Antibody Fv variants modelled against translation initiation factor IF-1

The target was translation initiation factor IF-1, with the sequence: MSKKDVIELEGTIVEALPNAMFKVELENGHTILGHISGKMRMNYIKILPGDGVTVQISPYDLSRGRIVYRKKN

The starting Fv, numbered sequentially along each chain, was: VH: EVQLVESGGNLVQPGGSLRLSCEVSGFTLSSYAMSWVRQAPGQGLEWLSIIFATGKIKYAESVKDRFTISRPDSKNTLYLQMNSLRAEDTGTYFCARGMKNKVTSLDVWGQGTTVTVSS VL: DIQMTQSPSSLSASVGDRVTITCQASQDILLFLNWYQQKPGKAPKLLIYGASNLHTGVSSKFSGSGSGTHFTLTISSLQPEDIATYYCQQVFKLPTSFGGGTKVEIK

The predicted pose of the binder on its target:
């Protein structure tokens, strides 16, 4: 398995935190700390608890991720 | 300090029912995800069920519709109600606590209670 | 569902030997892999979480490595107190699942 870059996973926003951080629950029930991507900030994408999101995480650090996409209902 | 103690294991006939208890101390039960895991004699570990801190519940397919996990608010006790028991349900049943934010990574275990399903 | 295959199923080694146990996942699980030790007649004990993170209070003689589908647990110097069965567990998806175990004995 050749993995040098981030992996994308689906999650659900559980809680908004200070400094544009979010608690994201993955499908396995585990939670990570997510921050919104610069592109999403620049496009004024709002993220609320309950939203489905795509997060990029490193296969070598599962505790943090970058939120790159908000799933439309 | 942090402790889990299972009880209620017994000898039962096929088709019977049994309720297992897991009494906790040293932490707030409702703040953690809790799981039941069983081990048949001489065999490996099988995850059965989880109740999340939020109260959401999931079951392994092998026990869905026969087993019920519960956590009454007024008690420091996790339960597993087992109905329609079969010979293959024989084993040692552990309750286990999930780590914060890693809910299926089980950092505290009880010593287990033994269930035997036999004619 | 994700199957976990451990090898070997059992092994026998001498005191002081370096022991390596492997675990293979049926699909990519990134680093969502734990290791447990279970001594005879006792409950399992968490050793490693997230493939390589030593759980609090666990001896540094244990180390974990790997990602994706192939993982290893290493015991740097086997001692009599390490006689146990070792299990890997994937925590990538529900239902979570364990490997079949590796029984470690002293020659």
């Amino acid at each position: 398995m050749s993995k040098k870059d981030v992996i994308e996973l689906e999650g659900t926003i559980v809680e908004a935190l200070p400094n544009a951080m979010f608690k994201v629950e993955l499908e396995n029930g585990h939670t990570i700390l997510g921050h919104i991507s610069g592109k999403m900030r620049m496009n004024y994408i709002k993220i609320l608890p309950g939203d489905g999101v795509t997060v990029q995480i490193s296969p070598y650090d599962l505790s943090r991720g970058r939120i790159v996409y908000r799933k439309k209902n | 300090e942090v402790q889990l103690v299972e009880s209620g294991g017994n000898l039962v006939q096929p088709g019977g029912s049994l309720r297992l208890s897991c009494e906790v101390s040293g932490f707030t039960l409702s703040s953690y995800a809790m799981s039941w895991v069983r081990q048949a004699p001489g065999q490996g570990l099988e995850w059965l069920s989880i109740i999340f801190a939020t109260g959401k519940i999931k079951y392994a397919e092998s026990v869905k519709d026969r087993f019920t996990i519960s956590r009454p608010d007024s008690k420091n006790t996790l339960y597993l109600q087992m109905n329609s028991l079969r010979a293959e349900d024989t084993g040692t049943y552990f309750c286990a606590r999930g780590m914060k934010n890693k809910v299926t990574s089980l950092d505290v275990w009880g010593q287990g209670t033994t269930v035997t399903v036999s004619s | 569902d994700i199957q976990m295959t451990q090898s070997p199923s059992s092994l026998s080694a001498s005191v002081g030997d370096r022991v390596t146990i492997t675990c293979q996942a049926s699909q990519d699980i990134l680093l969502f892999l734990n290791w447990y030790q279970q001594k005879p007649g006792k409950a399992p004990k968490l050793l490693i979480y997230g493939a390589s993170n030593l759980h609090t209070g666990v001896s540094s003689k244990f180390s974990g490595s790997g990602s994706g589908t192939h993982f290893t647990l290493t015991i740097s110097s086997l001692q009599p107190e390490d006689i146990a069965t070792y299990y890997c567990q994937q925590v990538f998806k529900l239902p979570t699942s364990f490997g079949g175990g590796t029984k470690v004995e002293i020659k």

All structures and effects on binding described here came from computational prediction, not from laboratory measurement.

Trial 1 combined light-chain Leu30→Phe + Phe92→Pro. Leu30, in CDR-L1, had rested against target Ile7, while Phe92, in CDR-L3, had packed on target Leu9 and made a backbone hydrogen bond to target Asn28. The variant underperformed in silico, and the starting design remained the reference. No reliable binding pose emerged. Proline restricts the backbone and lacks an amide hydrogen, so it may have disturbed the loop beside Asn28, although the swaps were not separated.

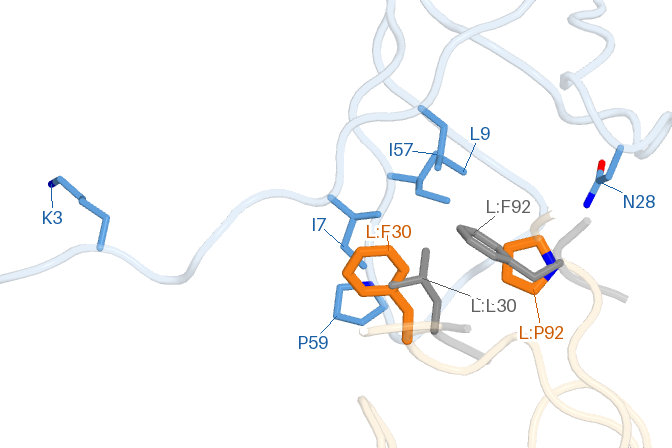
Light-chain Leu30→Phe + Phe92→Pro near target Ile7, Leu9 and Asn28, with old side chains in gray, new ones in orange and target residues in blue. Only one of the repeated predictions is pictured each time, with dashes for its possible hydrogen bonds; a bond that most other predictions lack is treated as absent in the text.

Trial 2 made light-chain Val91→Thr + Phe92→Leu. Both old residues had formed backbone hydrogen bonds to target Asn28, with Val91 also contacting target His30 and Phe92 target Leu9. This pair was predicted to bind more tightly and became the reference. The Asn28 bonds persisted, Leu92 reached target Ile7 as well as Leu9, and light-chain Leu30 and Phe32 gained target Ile57. Some contacts lapsed, including those of light-chain residue 91 and the heavy-chain Thr104 backbone with His30. A smaller side chain at 92 may have let the light chain settle onto the target's hydrophobic strand residues, but neither swap could be credited alone.

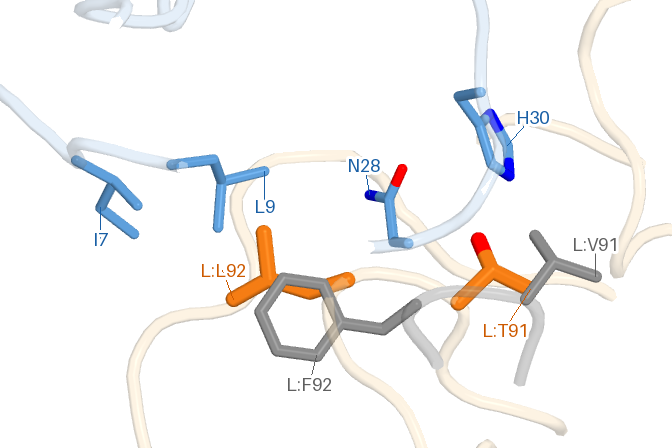
Light-chain Val91→Thr + Phe92→Leu with target Ile7, Leu9, Asn28 and His30.

Trial 3 introduced heavy-chain Asn101→Leu + light-chain Thr91→Lys. Asn101, in CDR-H3, had lain against target Thr31, with a hydrogen bond joining their backbones, and Thr91 had bonded to target Asn28. The result was a poorer predicted binder and was set aside. Leu101 preserved the Thr31 contacts, but Lys91 only grazed Asn28, and light-chain Phe32 lost target Ile57. The long, charged lysine was the likelier cause.

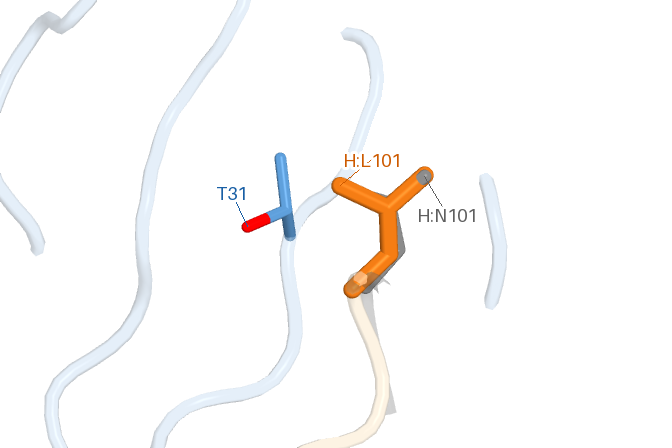
Heavy-chain Asn101→Leu beside target Thr31.

In trial 4, heavy-chain Asn101→Leu was made alone, at the residue facing target Thr31. Predicted binding was essentially unchanged, and the reference stood. Leucine retained the packing and the backbone hydrogen bond, suggesting that the side-chain amide was dispensable in this pose. This also pointed to light-chain Lys91 as the liability in trial 3.

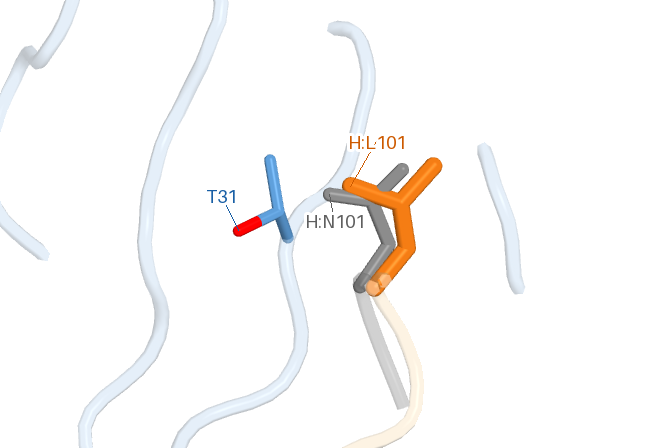
The single swap heavy-chain Asn101→Leu next to target Thr31.

Trial 5 paired heavy-chain Asn101→Tyr + light-chain Leu92→Glu, replacing the partner of target Thr31 and the residue that covered target Ile7 and Leu9. The variant was predicted to bind far more weakly and was dropped. The model could not place it with confidence. A carboxylate against these aliphatic side chains would be costly to desolvate, though the bulky tyrosine may also have contributed.

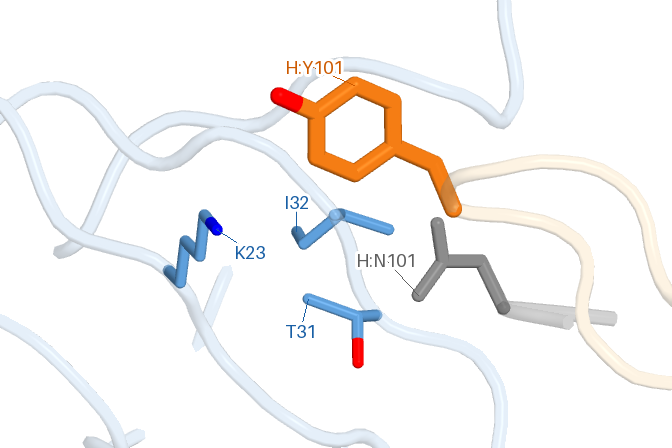
Heavy-chain Asn101→Tyr near target Lys23, Thr31 and Ile32.

Trial 6 tested light-chain Phe32→Tyr + Thr91→His. Phe32, in CDR-L1, had touched target His30, Ile57 and Leu62, and Thr91 had supplied a backbone bond to target Asn28. The pair underperformed the reference in silico and was not kept. Tyr32 lost Ile57, and His91 hydrogen-bonded to His30 in place of Asn28. Heavy-chain Lys102 also left His30, and light-chain Leu92 left target Leu9. The new polar bonds apparently did not repay the lost packing.

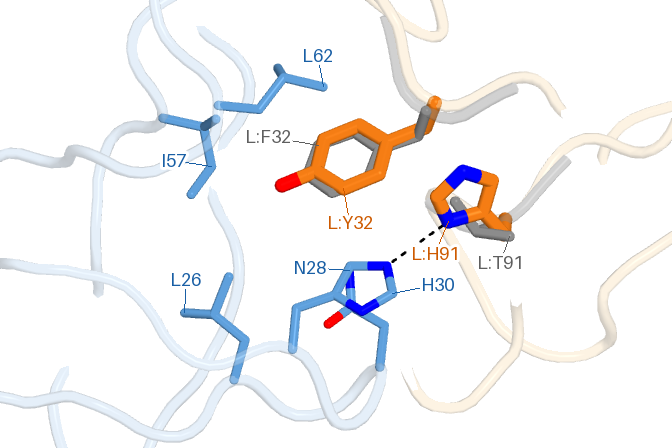
Light-chain Phe32→Tyr + Thr91→His among target Asn28, His30, Ile57 and Leu62.

Trial 7 was light-chain Asp28→Glu, which lengthened an acidic CDR-L1 residue lying against target Ile7. The variant performed about as well in silico, so the reference was retained. Glu28 merely brushed Ile7, and light-chain Leu30 and Phe32 lost target Ile57, with no evident effect on the outcome.

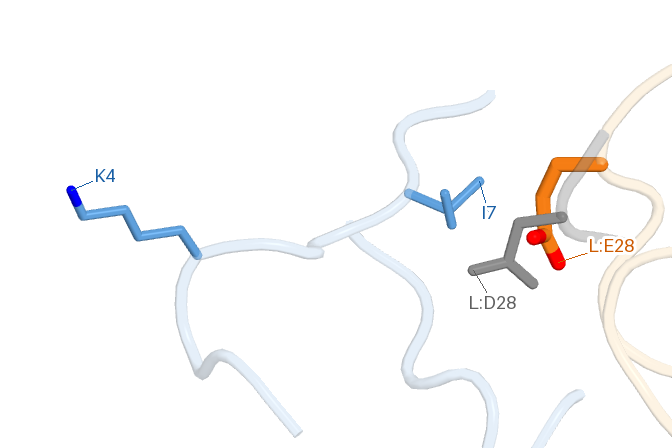
Light-chain Asp28→Glu near target Lys4 and Ile7.

Trial 8, heavy-chain Asn101→Gly, removed the side chain that had packed on target Thr31. It was neither a better nor a poorer predicted binder and was not adopted. Glycine gave up the packing but kept the backbone bond to Thr31 and added one to target His30. As with leucine, the main chain seemed to do most of the work at this position.

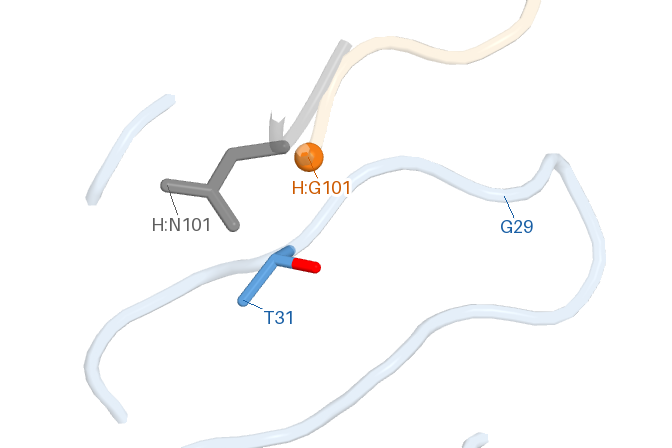
Heavy-chain Asn101→Gly with target Gly29 and Thr31.

Trial 9 joined light-chain Phe32→Val + Thr91→Asn. The phenyl ring had spanned target His30, Ile57 and Leu62, while the threonine had bonded to target Asn28. Weaker binding was predicted, and both swaps were discarded. The pose was too uncertain for contacts to be assigned. Valine may have been too short to replace the ring, but an effect of Asn91 could not be excluded.

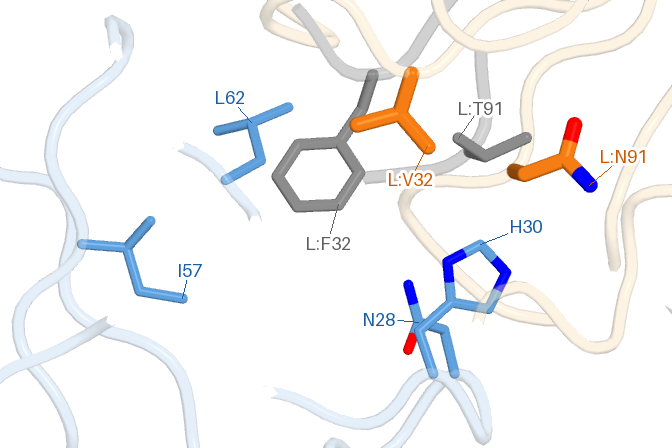
Light-chain Phe32→Val + Thr91→Asn near target Asn28, His30, Ile57 and Leu62.

Trial 10 made heavy-chain Asn101→Thr + light-chain Leu92→Asn, again altering the contacts with target Thr31 and with target Ile7 and Leu9. This was a much poorer predicted binder, leaving the reference in place. No dependable pose was obtained. Because heavy-chain 101 had accepted both leucine and glycine, suspicion fell on the polar residue at light-chain 92, as in trial 5.

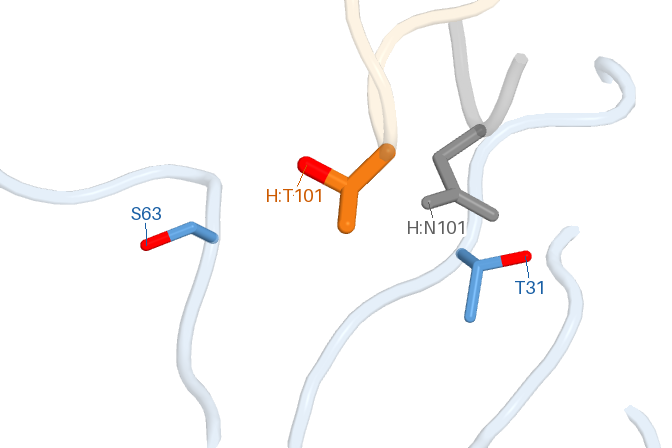
Heavy-chain Asn101→Thr with target Thr31 and Ser63.

Trial 11 combined heavy-chain Phe52→Leu + light-chain Leu30→Phe. Phe52, in CDR-H2, had sat against target Gly29, and Leu30 had contacted target Ile7, Ile57, Pro59 and Leu62. The variant roughly matched the reference in silico and did not replace it. Leu52 made only a marginal contact with target Glu25, and Phe30 kept just Ile7. However, heavy-chain Lys56 formed a salt bridge with Glu25, and light-chain Phe32 exchanged Ile57 for target Leu9. Gains and losses may have cancelled.

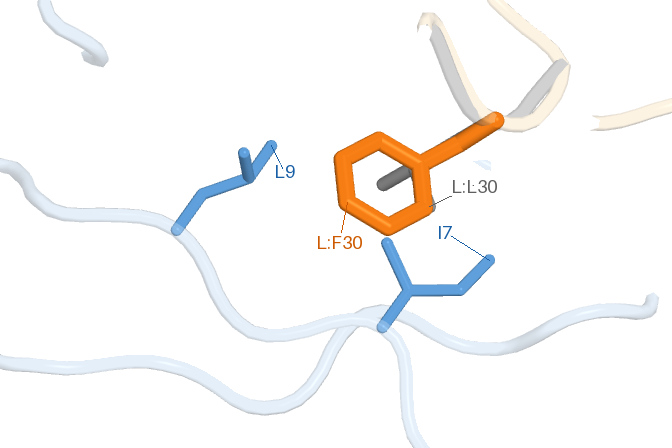
Light-chain Leu30→Phe near target Ile7 and Leu9, with the old binder overlaid on the new pose.

Trial 12 introduced heavy-chain Asn101→Asp + Lys102→Pro, neighbors in CDR-H3 that had contacted target Thr31 and His30, respectively. The variant outperformed the reference in silico and took its place. The pose shifted: Asp101 packed against and hydrogen-bonded to His30, Pro102 lay on target Asn28, and the heavy-chain Val103 backbone bonded to that of Asn28. Light-chain Leu94 gained target Glu27, while light-chain Phe32 lost target Ile57. Aspartate is a good acceptor for a histidine NH, and proline may have stiffened the loop in a suitable shape, although their contributions were not resolved here.

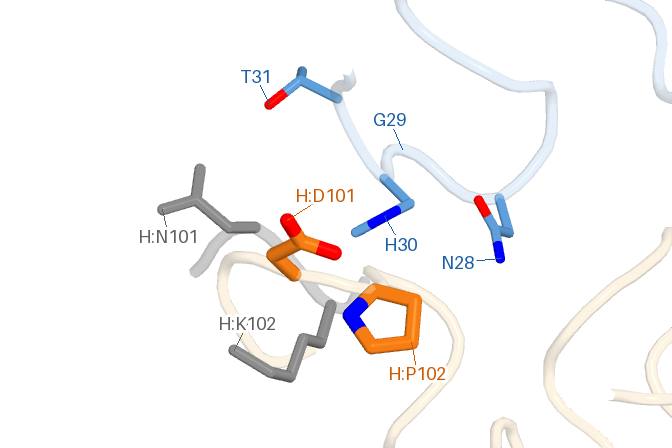
Heavy-chain Asn101→Asp + Lys102→Pro along target Asn28 to Thr31, with the old binder overlaid on the new pose.

Trial 13 tested heavy-chain Asp101→Glu + light-chain Leu94→Gly, at the residues touching target His30 and Glu27. Much weaker binding was predicted, and the pair was rejected. Glu101 still bonded to His30 but no longer packed against it, and Gly94 had no consistent partner. Heavy-chain Pro102 and Val103 both lost target Asn28. The longer acid may have displaced CDR-H3, or removing the leucine may have loosened the hold on the target loop.

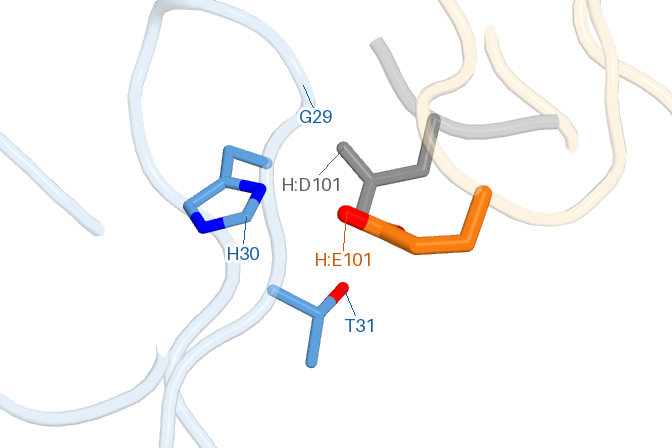
Heavy-chain Asp101→Glu near target Gly29, His30 and Thr31.

Trial 14 was the single swap light-chain Thr91→Ile, at a residue with a backbone bond to target Asn28. It underperformed in silico by a wide margin and was not carried forward. Ile91 scarcely reached Asn28, heavy-chain Pro102 and Val103 lost that residue, and heavy-chain Asp101 stopped packing on target His30. New contacts with target Gly29 and Ile7 did not compensate. Since valine had supported the Asn28 bond in the starting design, extra bulk was a plausible cause, although the missing hydroxyl may have mattered in this pose.

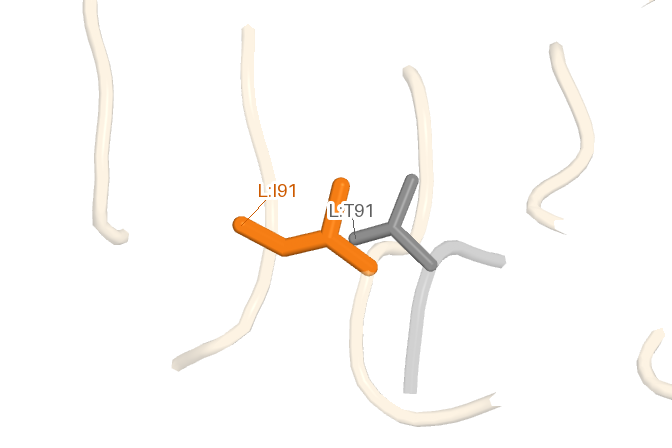
Light-chain Thr91→Ile, with no target residue near enough to be drawn.

Trial 15 made heavy-chain Asp101→Asn, neutralizing the partner of target His30 while leaving Pro102 in place. The variant was predicted to bind more weakly, so aspartate stayed. Asn101 still bonded to His30 but moved back onto target Thr31. Heavy-chain Pro102 and Val103 and light-chain Thr91 all lost their contacts with target Asn28, which light-chain Leu94 now touched. Proline alone thus seemed insufficient, and the carboxylate probably helped hold the shifted arrangement.

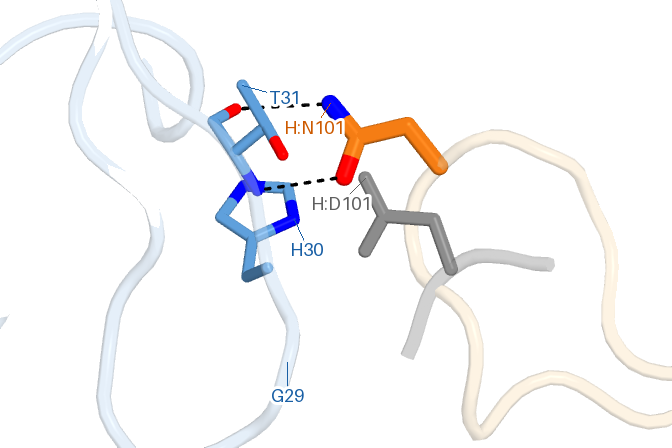
Heavy-chain Asp101→Asn beside target Gly29, His30 and Thr31.

Trial 16 paired light-chain Leu30→Phe + Leu92→Tyr. Leu30 had packed on target Ile7, Ile57, Pro59 and Leu62, and Leu92 had touched target Leu9 and bonded to target Asn28. The design was a far poorer predicted binder and was abandoned. Tyr92 kept those contacts and added Ile7, but Phe30 retained only Ile7 and Pro59. The pose moved, carrying CDR-H3 from Asn28 toward target His30 and Thr31. Together, the rings may have been too bulky for the reference arrangement.

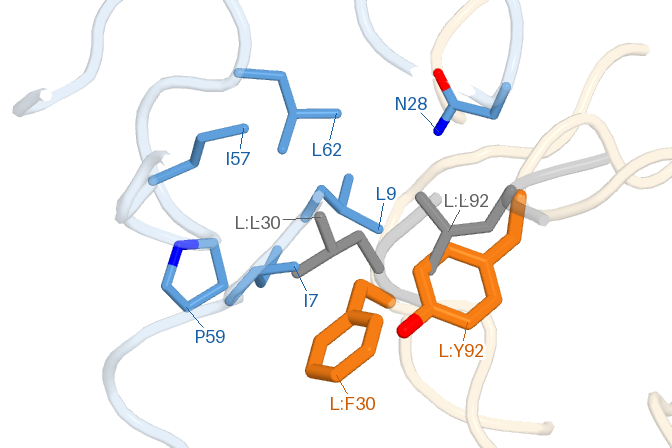
Light-chain Leu30→Phe + Leu92→Tyr with target Ile7, Leu9, Asn28, Ile57, Pro59 and Leu62.

Trial 17 applied light-chain Asp28→Glu to the current reference, in which Asp28 rested on target Ile7. Tighter binding was predicted, and the variant became the reference. Glu28 likewise packed on Ile7, so the contacts did not explain the gain. The same swap had been neutral in trial 7, suggesting that its value depended on the pose adopted in trial 12.

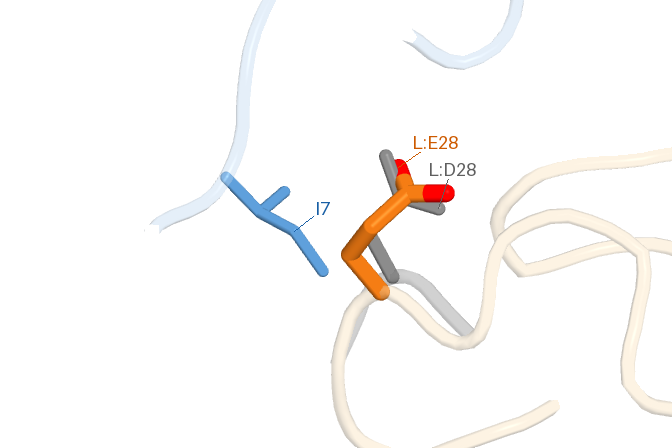
Light-chain Asp28→Glu against target Ile7.

The best design overall carried heavy-chain Asn101→Asp + Lys102→Pro and light-chain Asp28→Glu + Val91→Thr + Phe92→Leu. It was a far better predicted binder than the starting design, and its interface was modelled with confidence. Its sequence was: VH: EVQLVESGGNLVQPGGSLRLSCEVSGFTLSSYAMSWVRQAPGQGLEWLSIIFATGKIKYAESVKDRFTISRPDSKNTLYLQMNSLRAEDTGTYFCARGMKDPVTSLDVWGQGTTVTVSS VL: DIQMTQSPSSLSASVGDRVTITCQASQEILLFLNWYQQKPGKAPKLLIYGASNLHTGVSSKFSGSGSGTHFTLTISSLQPEDIATYYCQQTLKLPTSFGGGTKVEIK

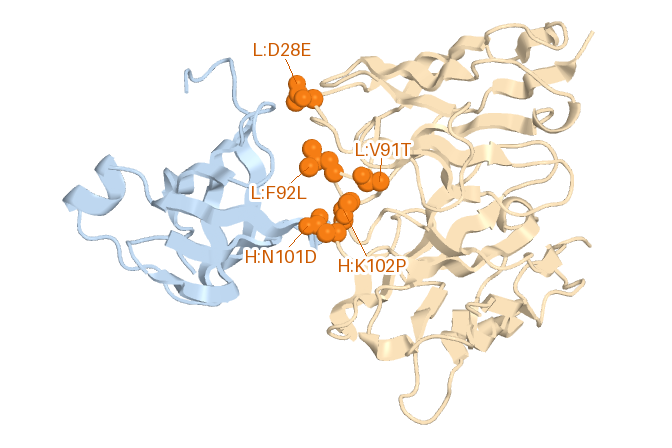
The whole final complex, with the target in pale blue, the binder in pale orange and side chains differing from the start as orange spheres.

Overall, the predictions favored a binder that held the target's Glu27–Asn28 loop and the nearby His30 with both chains. On the heavy chain, this meant a short acid at 101 facing His30, followed by Pro102 and the Val103 backbone against Asn28. On the light chain, it meant a compact threonine at 91 bonding to Asn28 through the backbone, with Leu94 against Glu27. The target's hydrophobic surface of Ile7, Leu9, Pro59 and Leu62 was best matched by light-chain leucines at 30, 31 and 92 and by Phe32, which also touched His30. Light-chain Glu28 beside Ile7 helped only in the later pose.

The predictions disfavored a larger residue at light-chain 91 and, once Pro102 was present, a neutral amide at heavy-chain 101. On the less certain evidence of paired swaps, they also argued against glutamate at heavy-chain 101 and, on the light chain, against polar residues or proline at 92, aromatic rings at both 30 and 92, replacement of Phe32 and glycine at 94. Extra contacts elsewhere generally did not make up for losing the hold on target Asn28.